An antibody Fv against human SH3 domain-binding glutamic acid-rich-like protein 3

We start with an antibody Fv that sits against the helices of human SH3 domain-binding glutamic acid-rich-like protein 3, with CDR-H3 making most of the contact. None of these binders has been made or assayed, so every structure and binding effect is a prediction.

The target: SGLRVYSTSVTGSREIKSQQSEVTRILDGKRIQYQLVDISQDNALRDEMRALAGNPKATPPQIVNGDQYCGDYELFVEAVEQNTLQEFLKLA

The starting design: VH: QVQLVQSGAEVKKPGASVKVSCKASGYNFKSDQIHWVRQAPGQGLEWVGWIRPRRGKTFYAQKFRGRVTMTRDTSISTAYMELSRLRSDDTAVYYCARSFLFLLLGGIDFDPWGRGTLVTVSS VL: QAVLTQPPSVSGAPGQRVTISCTGSSSNIGAGNYVHWYQQLPGTAPKLLIYENNERPSGVPDRFSGSKSGTSASLAITGLQAEDEADYYCQSADISLGTVVFGGGTQLTVL

Residues are numbered sequentially along each chain. In CDR-H3, a hydrophobic run from heavy-chain Phe100 to Leu104 lies across the target, from Arg14 and Glu15, past Glu22, to Ile26, Tyr73, Val77 and Val80. Basic side chains in CDR-H2 pair with target Glu74, Glu78 and Glu81, while the light chain touches target Arg14 and Ser18. We compare each mutant with the best design so far, which we call the reference.

(1) With heavy-chain p.Gly107Leu, computed binding goes up. The glycine, in CDR-H3, has no lasting contact with the target, whereas leucine rests against target Ser18 and Glu22. Even polar residues offer carbon atoms to pack against, and covering them probably accounts for the gain. This mutant becomes the reference.

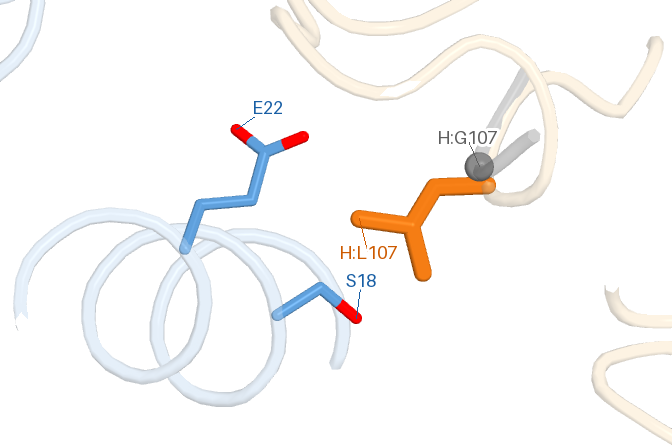
Heavy-chain p.Gly107Leu beside target Ser18 and Glu22, with the old side chain in gray, the new one in orange and target residues in blue. Here and below, any dashes link polar atoms that lie close in one sampled model; the text goes by what most predictions agree on, which may be fewer bonds.

(2) Heavy-chain p.Arg55Tyr leaves computed binding about level. In CDR-H2, the arginine forms a salt bridge with target Glu78, which tyrosine only grazes. Heavy-chain Arg52 also trades its bridge to target Glu81 for packing against Glu74. These charge pairs seem to be worth little, perhaps because water competes for them. We keep the arginine.

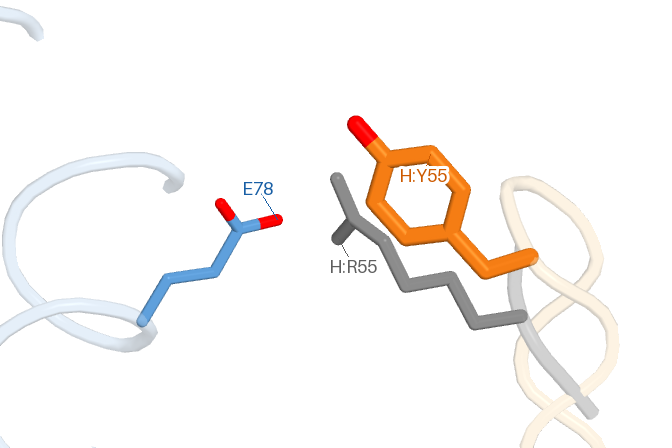
Heavy-chain p.Arg55Tyr beside target Glu78.

(3) Light-chain p.Tyr51Trp is predicted to bind much as the reference does. Either ring at this framework position leans on target Arg14, so the larger one apparently adds nothing useful. Tyrosine stays.

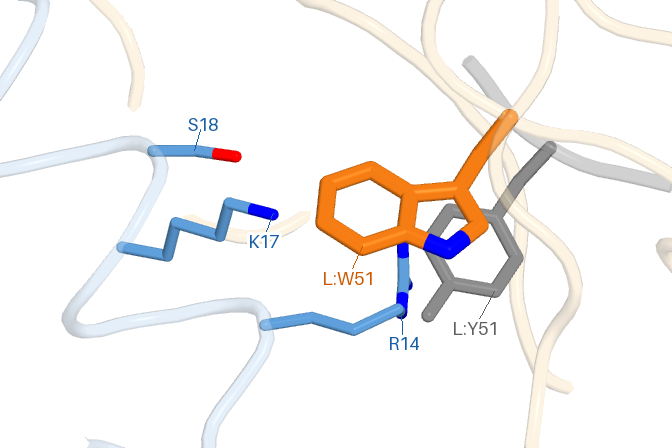
Light-chain p.Tyr51Trp with target Arg14, Lys17 and Ser18.

(4) With heavy-chain p.Leu107Glu, computed binding goes down sharply. Leucine lies against target Ser18 and Glu22, but the mutant cannot be placed reliably, so we cannot read its contacts. A plausible cause is that a negative charge now sits beside acidic Glu22, where there was nonpolar packing. We keep the leucine.

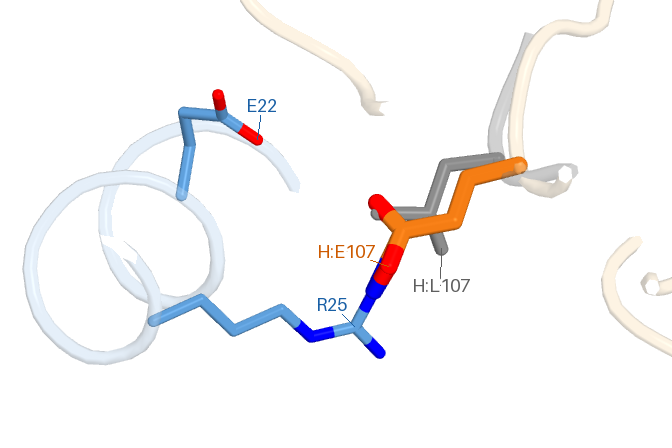
Heavy-chain p.Leu107Glu with target Glu22 and Arg25, the old binder superimposed on the new pose.

(5) Heavy-chain p.Phe102Leu and p.Gly106Asp come together, and the mutant is predicted to bind far more tightly. Leucine touches the same target residues as phenylalanine: Ser18, Gln19 and Glu22. Aspartate forms a salt bridge with target Arg25, where glycine had no stable partner. Elsewhere, light-chain Glu55 gains a bridge to target Lys17, while CDR-H3 gives up backbone hydrogen bonds to target Gln19 and Tyr73. The pairing with Arg25 is an attractive explanation, but this mutant alone cannot separate the two changes. Both enter the reference.

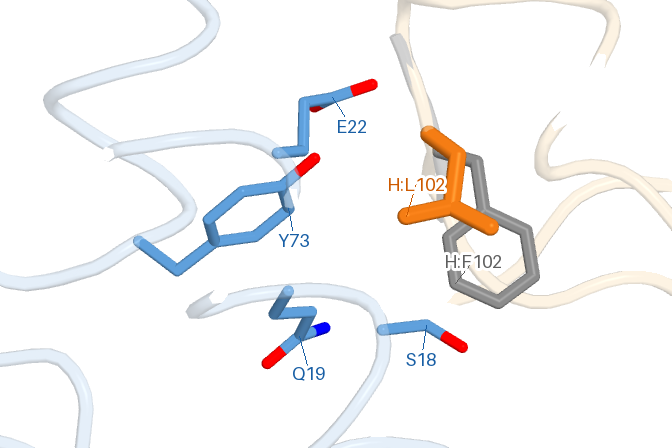
Heavy-chain p.Phe102Leu with target Ser18, Gln19, Glu22 and Tyr73.

(6) Heavy-chain p.Phe100Pro and p.Leu102Phe together send computed binding down steeply. Phe100 lies against target Arg14 and Glu15, whereas proline merely brushes Glu15. The phenylalanine at 102 retains contact with target Ser18 and Glu22 but not Gln19. Proline removes a broad ring and constrains the backbone, either of which could hurt, though we cannot yet assign the loss to one change. Neither is kept.

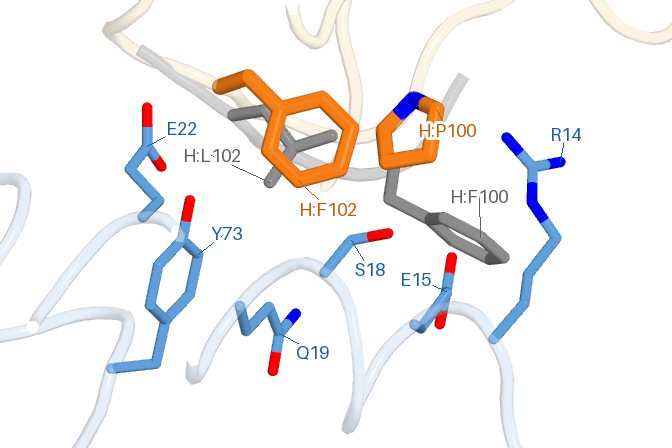
Heavy-chain p.Leu102Phe and p.Phe100Pro with target Arg14, Glu15, Ser18, Gln19, Glu22 and Tyr73.

(7) Heavy-chain p.Asp106Gly is predicted to bind far more weakly. Restoring glycine removes the salt bridge with target Arg25 and leaves this position without a steady contact. Because this undoes just one change from mutant 5, it shows that the aspartate matters greatly in the predictions, most likely through that charge pair. Asp106 stays.

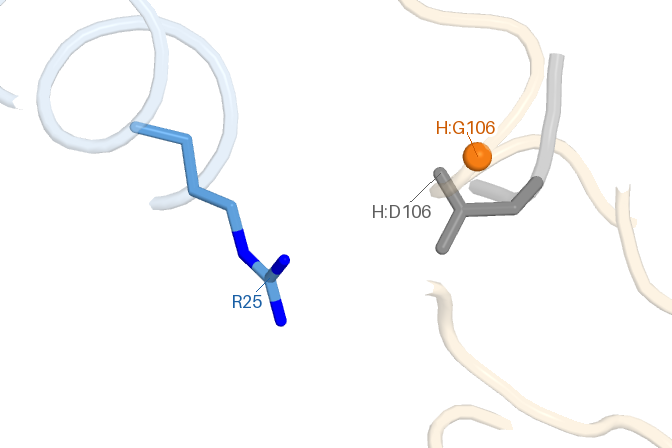
Heavy-chain p.Asp106Gly beside target Arg25.

(8) With heavy-chain p.Leu107Pro, computed binding goes down a long way. In the reference, leucine rests on target Glu22; with proline, no trustworthy binding arrangement emerges. Proline may both forfeit that packing and distort the loop, but we have no contacts to confirm it. The reference stands.

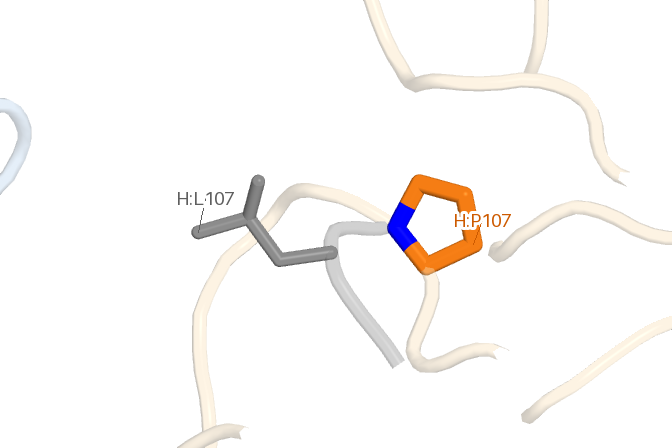
Heavy-chain p.Leu107Pro, with the old binder superimposed on the new pose.

(9) The mutant combining heavy-chain p.Lys57Arg and p.Leu104Arg is predicted to bind more weakly. At 57, arginine preserves the salt bridge with target Glu81 and adds packing against Glu78. At 104, it keeps the backbone hydrogen bond to target Glu22, but loses leucine's packing there and brings a positive charge close to target Arg25. That repulsion looks the likelier cause, although neither change is tried alone. We keep neither.

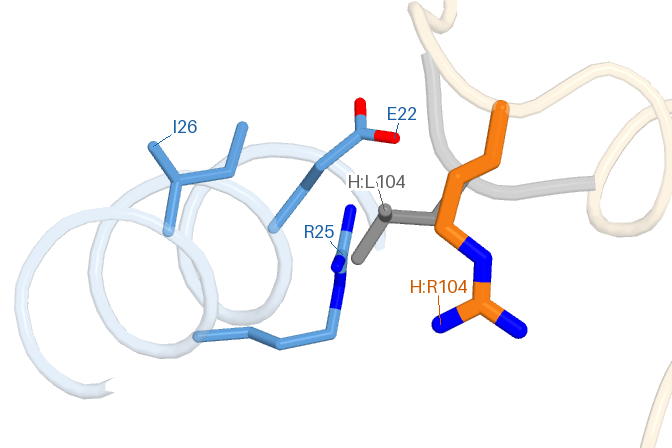
Heavy-chain p.Leu104Arg with target Glu22, Arg25 and Ile26.

(10) For heavy-chain p.Leu103Tyr, computed binding goes down slightly. Like leucine, tyrosine meets target Ile26, Val77, Val80 and Glu81 and makes a backbone hydrogen bond to Glu22, but it no longer packs against Glu22. This largely nonpolar patch seems to accept the bigger ring at a small cost, with neighboring contacts rearranging. Leucine remains.

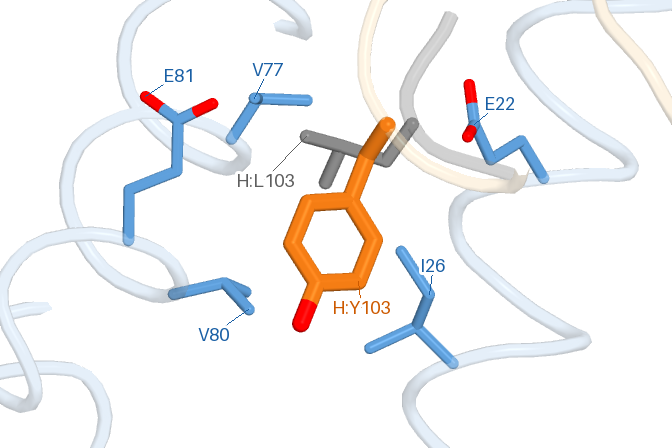
Heavy-chain p.Leu103Tyr among target Glu22, Ile26, Val77, Val80 and Glu81.

(11) Heavy-chain p.Arg55Leu makes little difference to computed binding. The salt bridge with target Glu78 disappears, and leucine finds no lasting contact in its place. Taken with mutant 2, this suggests that the bridge is dispensable. The reference is unchanged.

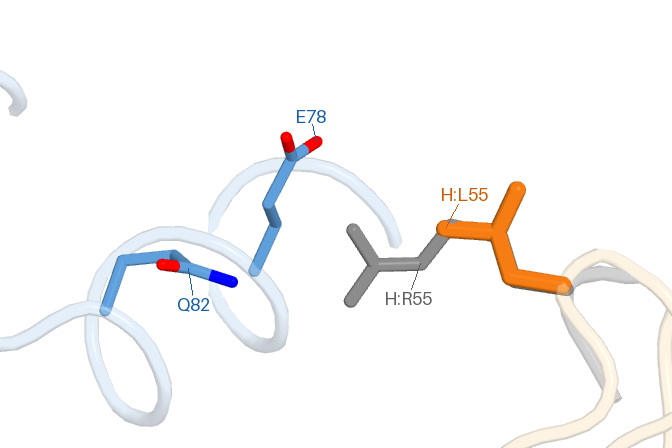
Heavy-chain p.Arg55Leu with target Glu78 and Gln82.

(12) With heavy-chain p.Leu101Ser, the Fv is predicted to bind more weakly. Leucine packs against target Tyr73 and Val77, and its backbone hydrogen-bonds to Tyr73. Serine bonds to target Glu22 instead, and neighboring heavy-chain Leu102 loses its packing against target Ser18, Gln19 and Glu22. New hydrogen bonds apparently fail to repay the lost nonpolar contact. We keep Leu101.

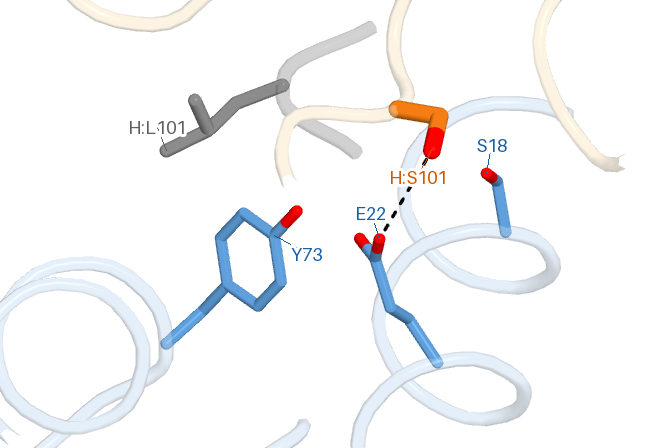
Heavy-chain p.Leu101Ser with target Ser18, Glu22 and Tyr73, the old binder superimposed on the new pose.

(13) Heavy-chain p.Leu102Phe, on its own, leaves computed binding about the same. The ring touches target Val77 in place of Ser18, Gln19 and Glu22, so either hydrophobic residue seems to serve. This points to proline at 100 as the main liability in mutant 6, and supports aspartate at 106 as the main gain in mutant 5. Leucine stays.

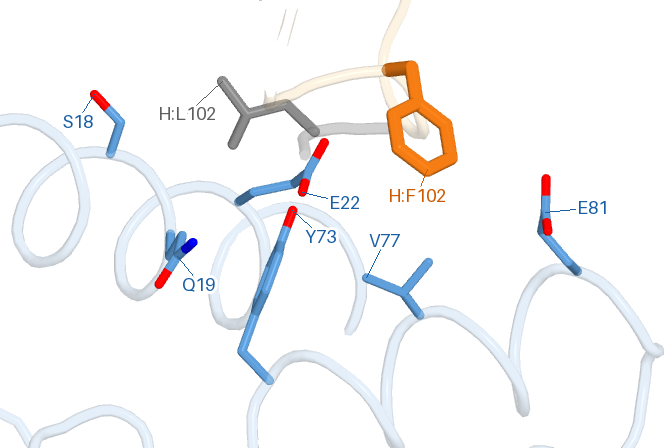
Heavy-chain p.Leu102Phe with target Ser18, Gln19, Glu22, Tyr73, Val77 and Glu81.

(14) With heavy-chain p.Asp32Gln, computed binding goes up. The aspartate, in CDR-H1, holds a negative charge near target Glu15, whereas neutral glutamine hydrogen-bonds to it. Exchanging a repulsion for a favorable contact probably explains the gain. This mutant becomes the reference.

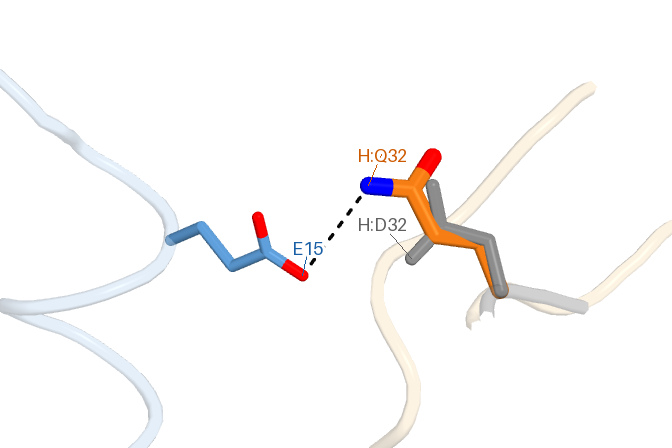
Heavy-chain p.Asp32Gln beside target Glu15.

That reference is the best design overall, and it is predicted to bind far more tightly than the start, with a confidently modelled interface. It carries heavy-chain p.Asp32Gln, p.Phe102Leu, p.Gly106Asp and p.Gly107Leu.

The final design: VH: QVQLVQSGAEVKKPGASVKVSCKASGYNFKSQQIHWVRQAPGQGLEWVGWIRPRRGKTFYAQKFRGRVTMTRDTSISTAYMELSRLRSDDTAVYYCARSFLLLLLDLIDFDPWGRGTLVTVSS VL: QAVLTQPPSVSGAPGQRVTISCTGSSSNIGAGNYVHWYQQLPGTAPKLLIYENNERPSGVPDRFSGSKSGTSASLAITGLQAEDEADYYCQSADISLGTVVFGGGTQLTVL

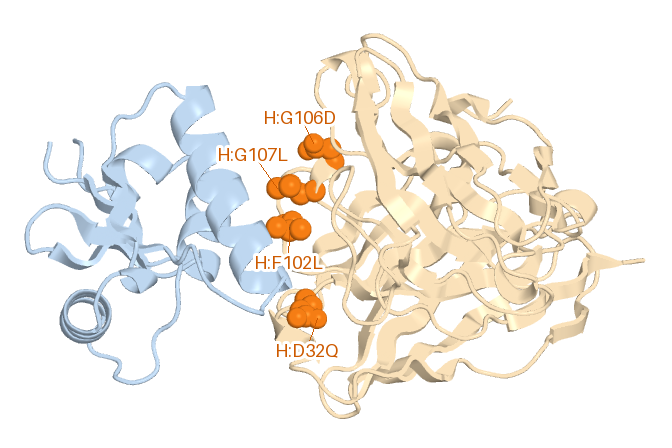
The whole final complex, with the target in pale blue, the binder in pale orange and side chains that differ from the start as orange spheres.

So what does this target want? The predictions favor a hydrophobic CDR-H3 core: heavy-chain Phe100 against target Arg14 and Glu15, heavy-chain Leu101 and Leu103 on the patch around target Val77, and heavy-chain Leu104 and Leu107 beside target Glu22, which also accepts backbone hydrogen bonds from the loop. Around that core, they favor aspartate at heavy-chain 106, facing target Arg25, and a neutral hydrogen-bond donor at heavy-chain 32, facing target Glu15.

There is latitude at heavy-chain 55, between leucine and phenylalanine at heavy-chain 102, and between tyrosine and tryptophan at light-chain 51. In the heavy chain, the predictions disfavor glutamate or proline at 107, glycine at 106, serine at 101 and, mildly, tyrosine at 103. Proline at 100 and arginine at 104 are probably worth avoiding too, though each appears only alongside another change. Acidic as this surface is, the favored charge at each position depends on its immediate neighbor on the target.